# Mutating a minibinder against a plasmid stabilization system protein

The target was a plasmid stabilization system protein from Hyphomicrobiales.

Target sequence: MTKVTLSREAIEDLVRIGDYIFPSNPVRADTFVTELESKCLQLAKMPLAFSKVPHSSAAHIRRRPHGSYLIFYEILDAELVVLRILHGAQDYESILFPDD

Starting binder: MSYLEQVEEIIEELKEFKREDPNAKLPLSELISYYERLKKLGKENPDDEEVQEKLKEGVEKYKGMAKGLKLVLAYVRGDPYVLTPDN

Structure prediction before any mutation:
């Protein structure tokens, strides 16, 4: 069974997303973060289902959309690591590849 | 499980989070005080429908913030966050 782990940065991303929603809708902040976690967990059953990020020359980073957000992950041996969860309007390529 | 029993479990979980937050980054003392007052109200008024609704509201409010508390604690502690069906 493929283990799914959130990176430290992905945990921070989820906290930030929840904090963004919480002032206007505390319950939705919790349910939306839960939805994002569920989508991450589902990747264990279909790790290759989503496209690779085009500019990842040294890593096999893939992205899964959910609403306006993108879940970035990679597969290492028998483990799936969620690297970041970012809004699609962000300059996420600069975040993922800061030296490019 | 009754709402009073759920409030009692919430208090114990918040106390555990407080032990795990040594730098007091979360406002857990205030949350614990709020739920302790709900527990007292529920114990003193076990058959009062308005009191039962207040306990229910407190339980539902905690469900709305519990995920965020767990994430913040994992972040500040630096622990690995492994997803399971119950996370």
């Amino acid at each position: 069974m493929t283990k799914v782990t959130l990176s430290r940065e992905a945990i921070e991303d989820l906290v930030r997303i929840g904090d963004y929603i919480f002032p206007s809708n505390p319950v939705r902040a919790d349910t939306f973060v839960t939805e994002l976690e569920s989508k991450c967990l589902q990747l264990a059953k279909m790790p290759l289902a989503f496209s690779k990020v085009p500019h990842s020359s040294a890593a096999h980073i893939r992205r899964r959309p959910h609403g306006s957000y993108l879940i970035f992950y990679e597969i290492l041996d028998a483990e799936l690591v969620v690297l970041r969860i970012l809004h699609g309007a962000q300059d996420y390529e600069s975040i993922l590849f800061p030296d490019d | 499980m009754s709402y009073l029993e759920q409030v009692e479990e919430i208090i114990e979980e918040l106390k555990e989070f407080k032990r795990e937050d040594p730098n007091a980054k979360l406002p857990l003392s205030e949350l614990i005080s709020y739920y302790e007052r709900l527990k007292k109200l529920g114990k003193e008024n076990p058959d009062d429908e308005e009191v039962q609704e207040k306990l229910k509201e407190g339980v539902e409010k905690y469900k709305g913030m519990a995920k965020g508390l767990k994430l913040v604690l994992a972040y500040v502690r630096g622990d690995p966050y492994v997803l399971t069906p119950d996370n």

Every structure and binding effect here was predicted by computer, and none was measured.

## The binder's tail, strand and third helix

Let's begin at the binder's tail with N87->F, where the asparagine only grazed the target's E37. Predicted binding was weaker. The mutant could not be placed reliably on the target, so we had no contacts to explain why.

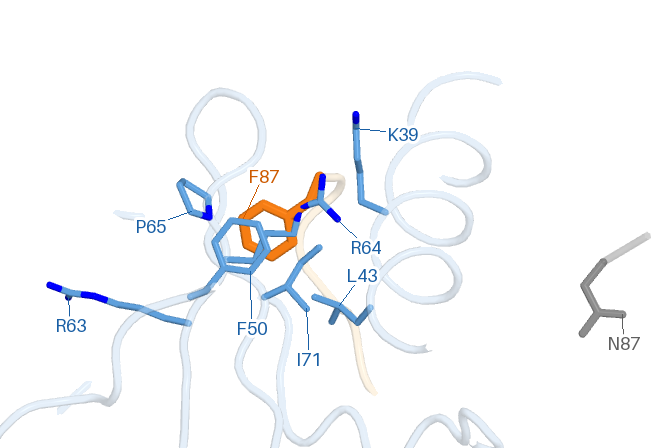
N87->F overlaid on the earlier pose, with the old side chain in gray, the new one in orange, and target residues including K39, L43 and F50 in blue. Each close-up shows one of several predicted models, with close polar atoms joined by dashes; a bond that most other predictions lack is treated as absent in the text.

Next came G64->K, in the binder's third helix, where glycine lay at the fringe of the target's P26 and D30. This mutant was inferior by the score, and its position on the target was uncertain. Perhaps a flexible, charged side chain was a poor match for that partly nonpolar patch.

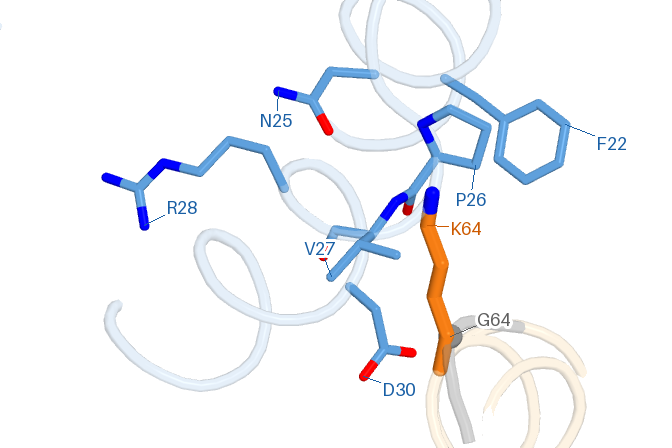
G64->K overlaid on the earlier pose, near target F22, P26, V27 and D30.

In Y75->H + D79->E + D86->N, the tyrosine had rested against the target's R8, I11 and E12, with a backbone hydrogen bond to R8. Neither loop aspartate had a lasting contact. Predicted binding weakened, and no dependable complex emerged. Histidine may have been too polar for the target's I11, though its effect was not isolated.

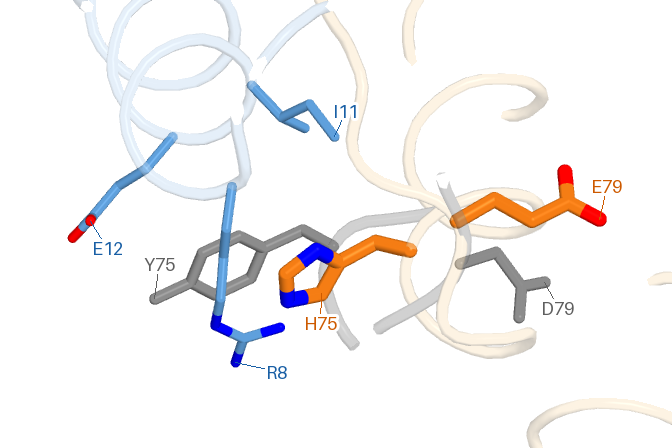
Y75->H + D79->E overlaid on the earlier pose, with target R8, I11 and E12.

What about T84->L, in the binder's strand, where threonine just brushed the target's L41? It proved inferior by the score. With the binding geometry unresolved, the cause remained open.

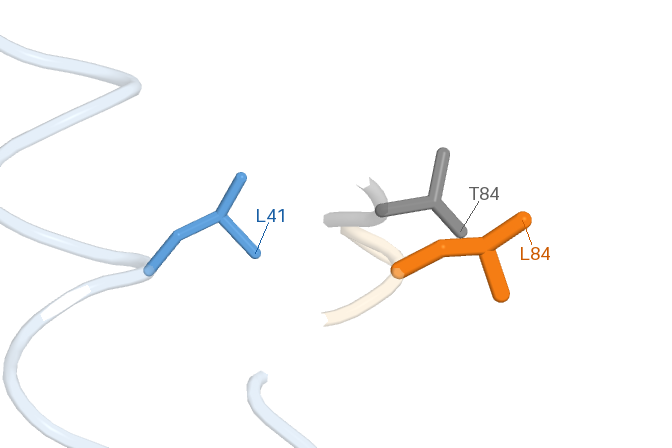
T84->L beside target L41.

K67->Y replaced a lysine that leaned on the target's E37, formed a salt bridge with it, and made a backbone hydrogen bond to the target's D30. Predicted binding was weaker, with no trustworthy placement. A rigid ring may have suited this acidic stretch less well than a flexible, positive side chain.

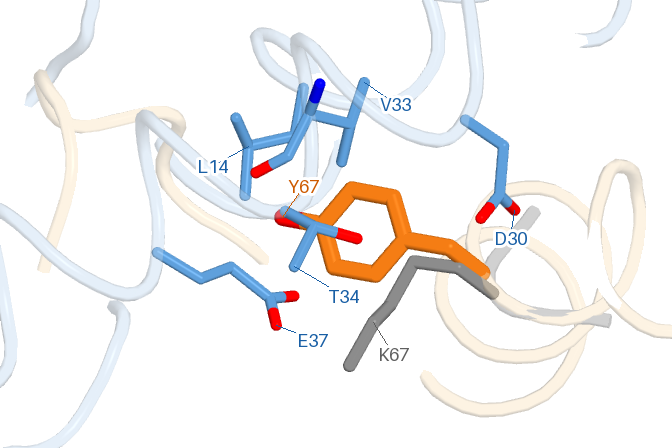
K67->Y overlaid on the earlier pose, facing target D30, V33, T34 and E37.

With L83->N we returned to the strand. The leucine paired its backbone with the target's V4 and nestled among target V4, L6, E37, C40 and L41. The mutant came out inferior by the score and found no convincing fit. A polar amide was probably costly to bury in such greasy surroundings.

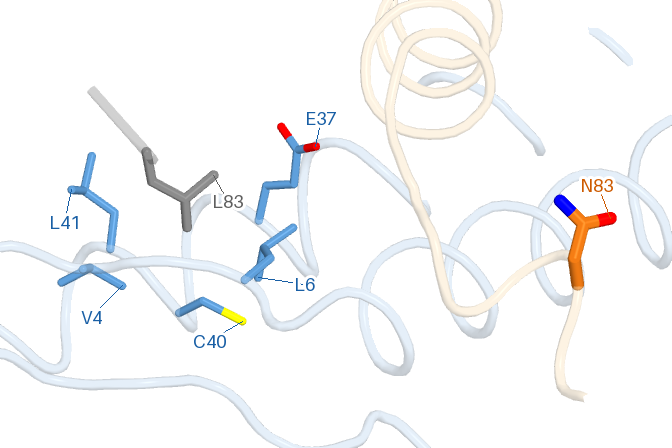
L83->N overlaid on the earlier pose, among target V4, L6, E37, C40 and L41.

Y35->W + E49->P + K61->I changed positions in the binder's second and third helices, none in regular contact with the target. Predicted binding was weaker, and the modelled complex was too uncertain to offer a reason. The starting sequence was still the working design.

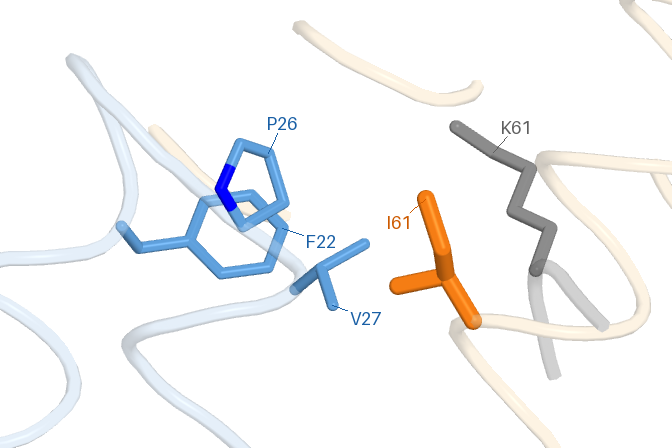
K61->I near target F22, P26 and V27.

## Around the target's N-terminal strand

Now consider A66->Q + Y75->L + P85->V. The alanine skimmed the target's D30, the tyrosine covered its R8, I11 and E12, and the proline lay against its L41. This mutant was superior by the score and became the working design.

The binder's L75 kept the tyrosine's contacts, and its Q66 remained marginal. Its V85 made a backbone-to-backbone hydrogen bond with the target's T2 and touched target T2, L41 and K45. Proline has no backbone NH to donate, so replacing it may have extended the pairing between the chains, although no single mutation could be credited. Elsewhere, binder K67 and L71 reached target V33 and V15, respectively, while binder L83 lost its packing against target V4 and C40.

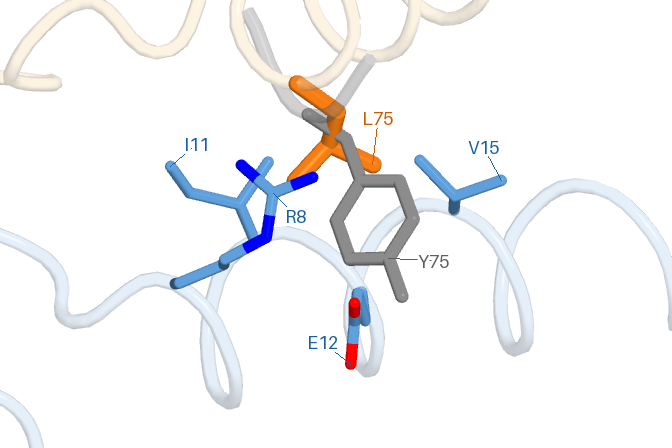
Y75->L with target R8, I11, E12 and V15.

From there came K67->T + Y81->K + V85->R. The lysine had its salt bridge to the target's E37, and the valine had the contacts just described. The tyrosine paired its backbone with target L6, lay against target L6, I11 and E37, and hydrogen-bonded to that glutamate. Predicted binding was far weaker, and the binder had no well-defined place on the target. Putting charges where tyrosine and valine had covered nonpolar surface was a plausible cause, but the blame could not be divided.

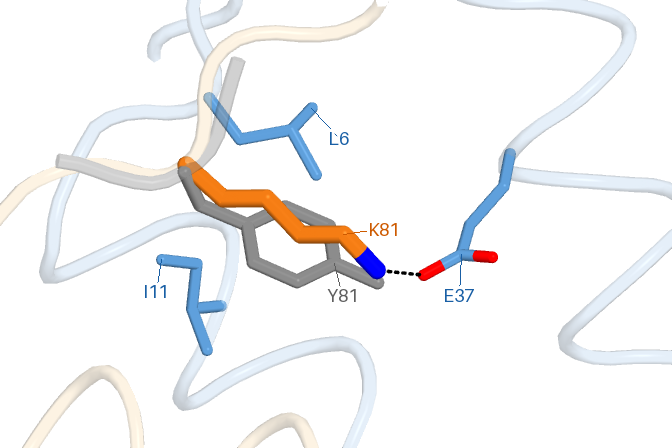
Y81->K with target L6, I11 and E37.

## The target's helical face

E49->P + G64->W + G68->R was also made on that working design. Binder E49 and G68 had no persistent partners, and G64 made only glancing contact with the target's F22, P26, V27 and D30. Predicted binding was stronger, and all three mutations were carried forward.

The tryptophan spread across the target's G18, D19, F22, A29, D30 and V33. The arginine lay along target V15 and D19, forming a salt bridge with the aspartate, while the proline stayed clear of the interface. Binder K61 also settled against target F22 and P26, although binder K67 and V72 gave up some contacts. The likely gain came from filling space the glycines had left empty, with a broad ring on a largely nonpolar patch and a positive charge beside a negative one.

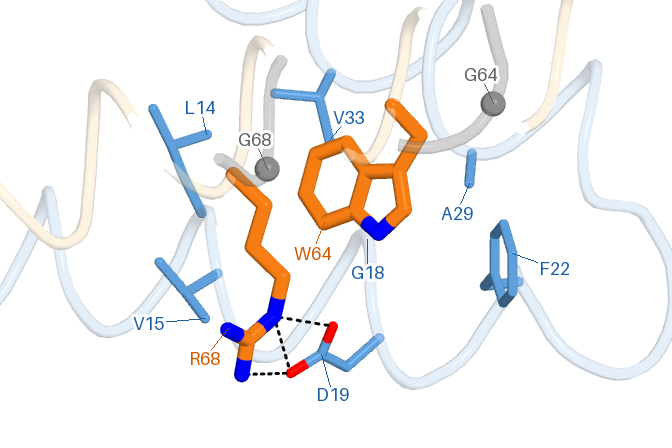
G64->W + G68->R with target residues including V15, G18, D19, F22 and V33.

Then came E60->W + R68->K + Y81->R. The glutamate touched the target's V27 and sat near the like charge of its D30. The arginine bridged to target D19, and the tyrosine engaged target L6, I11 and E37. By the score, this mutant was far inferior.

Yet the new contacts looked reasonable. The tryptophan met target V27, D30 and T31, and the lysine kept the salt bridge. Binder R81 retained the backbone pairing and formed a salt bridge with target E37, but no longer packed against target L6. Both mutants with a positive charge at binder position 81 thus fared much worse, suggesting that the ring mattered, though neither tested it alone.

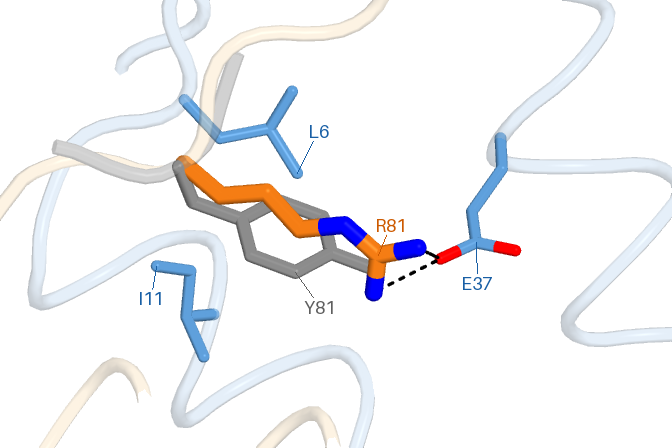
Y81->R with target L6, I11 and E37.

W64->V changed only the tryptophan lying across the target's G18, F22, A29 and their neighbors. Predicted binding became weaker. Valine touched target P26 and V27 instead, and binder K61 lost its hold on target F22. Being hydrophobic was apparently not enough without the ring's reach.

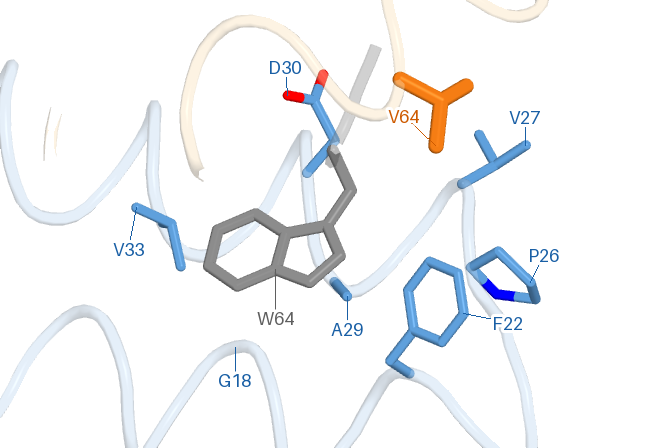
W64->V with target residues including G18, F22, P26, V27 and A29.

V72->S altered a residue that by now only brushed the target's V15. The mutant was superior by the score and took over as the working design. Serine made equally faint contact, so the local interactions did not explain the gain. Elsewhere, binder W64 added contact with target V15 and a hydrogen bond to target D19, and binder E60 no longer sat close to target D30. A small shift of the helix may have been responsible.

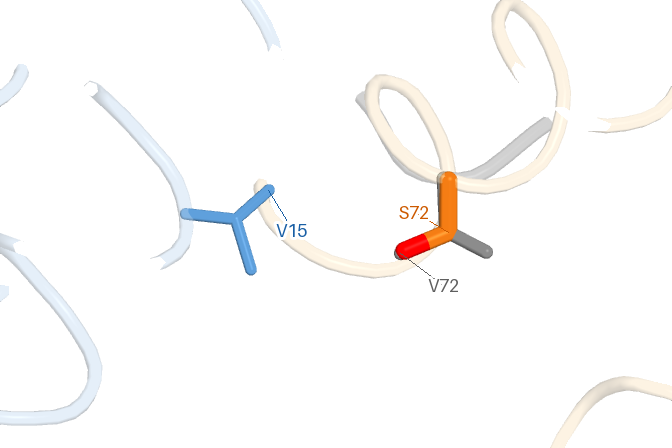
V72->S beside target V15.

On this background, W64->G restored the starting residue where tryptophan touched the target's V15, G18, F22, A29, D30 and V33 and hydrogen-bonded to its D19. Predicted binding was far weaker. Glycine scarcely reached the surface, and binder K61 and K63 lost contacts too, while binder K67 and Y81 regained some. This single mutation gave good reason to regard the tryptophan as an anchor for the helix.

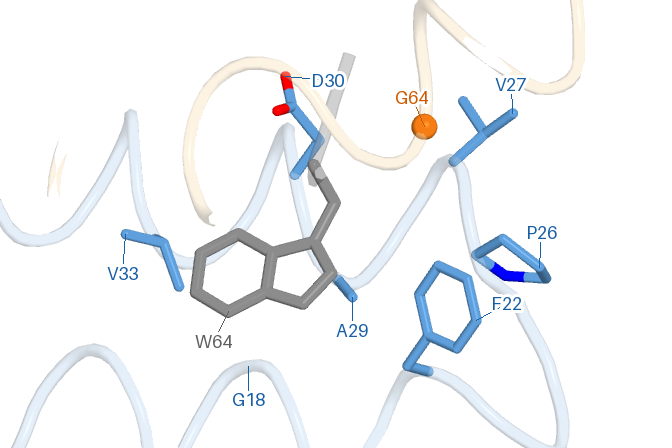
W64->G with target residues including G18, F22, A29, D30 and V33.

Next was E60->M + K61->N + K67->I. The glutamate rested on the target's V27, and the first lysine on its F22 and P26. The second lysine touched target V33, hydrogen-bonded to T34 and formed the salt bridge with E37. The score was about level, and the working design stayed as it was. Asparagine kept contact with target F22, while methionine and isoleucine only skimmed the surface. The salt bridge seemed dispensable here, unless the other mutations offset its loss.

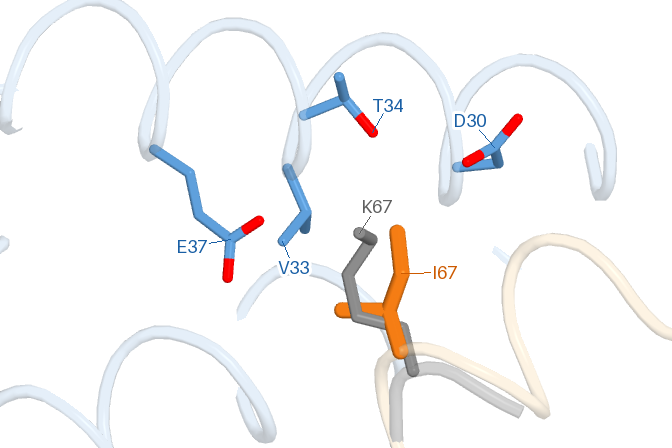
K67->I facing target D30, V33, T34 and E37.

## The binder's loops and helices

V85->E replaced a valine that, in the working design, lay against the target's T2 and paired with its backbone. Predicted binding was essentially unchanged, and the mutation was not kept. Glutamate touched target L41 instead, and binder Y81 lost its hydrogen bond to target E37. Binder L83 recovered its packing against target V4 and C40, which may have balanced the losses.

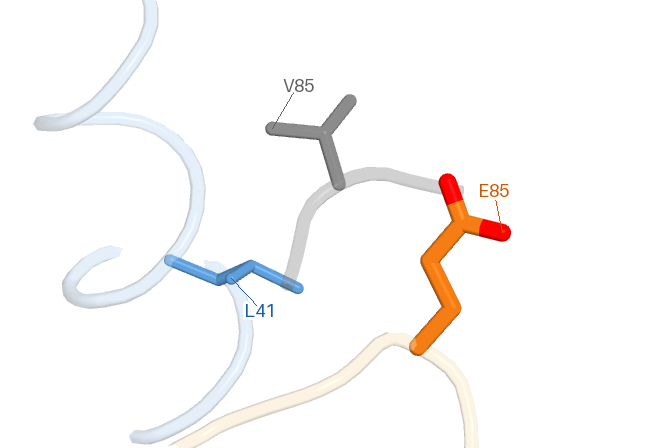
V85->E beside target L41, with the old binder overlaid on the new pose.

G78->N added a side chain to a loop position just within reach of the target's R8. The mutant was comparable by the score and was set aside. Asparagine hydrogen-bonded to that arginine, and binder V85 touched target L41. The new bond may simply have replaced ones made with water.

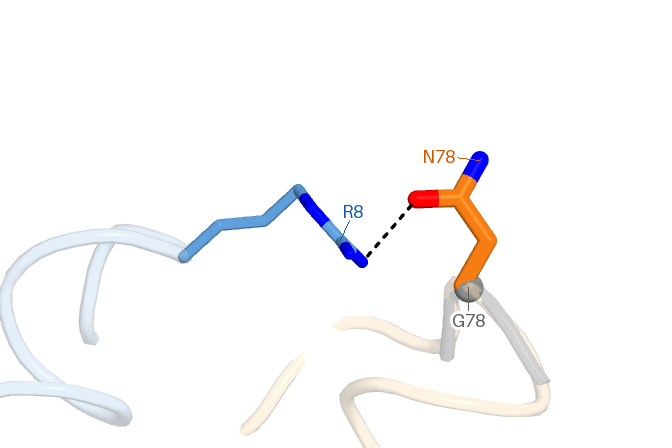
G78->N beside target R8.

In E20->Q + W64->G + L73->I, the glutamate and leucine had no sustained target contact, while the tryptophan covered the patch around the target's F22. This mutant was far inferior by the score. Glycine merely grazed target F22, P26 and D30, and binder K61 and K63 again lost contacts. Since W64->G alone had done similar damage, the missing ring was probably the main cause.

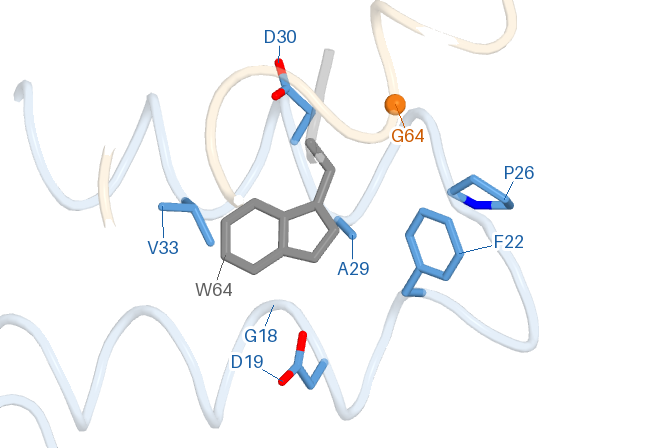
W64->G with target residues including G18, D19, F22, A29 and V33.

## The whole interface

The best design was the one that emerged from V72->S, and its predicted binding was far stronger than the starting binder's, with a confidently modelled interface. It carried E49->P + G64->W + A66->Q + G68->R + V72->S + Y75->L + P85->V.

Final binder: MSYLEQVEEIIEELKEFKREDPNAKLPLSELISYYERLKKLGKENPDDPEVQEKLKEGVEKYKWMQKRLKLSLALVRGDPYVLTVDN

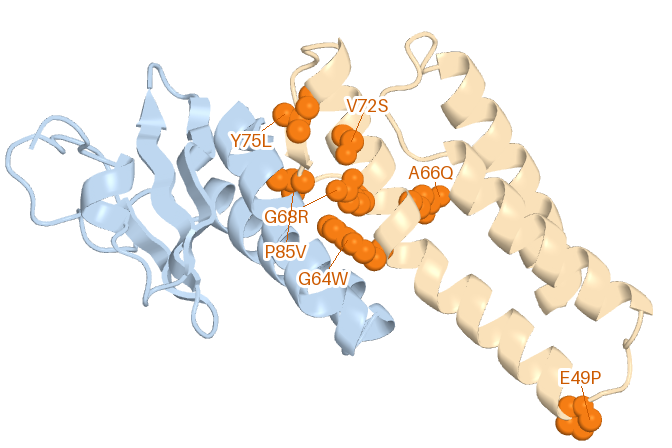
The final complex, with the target in pale blue, the binder in pale orange, and side chains that differ from the start as orange spheres.

So what did this target want from a binder? Most clearly, the predictions favored a large aromatic side chain at binder position 64, where tryptophan covered the target's G18, F22, A29 and V33. Along the same helix, they favored a design with R68 opposite the target's acidic D19, and nonpolar L71 and L75 over the target's I11. That evidence was less direct, since R68 and L75 arrived with other mutations and L71 was never varied. Serine was preferred to valine at binder position 72.

In the binder's strand, the predictions favored backbone pairing with the target's V4 and L6, supported by an aromatic residue at position 81 and a hydrophobic one at 83. Binder positions 60, 61, 67, 78 and 85 tolerated some change in the best design, and an added hydrogen bond or salt bridge did not guarantee a gain.

The choices to avoid in the binder, by these predictions, were glycine, valine or lysine at 64, tyrosine at 67, asparagine at 83, leucine at 84, phenylalanine at 87 and, probably, a positive charge in place of the ring at 81.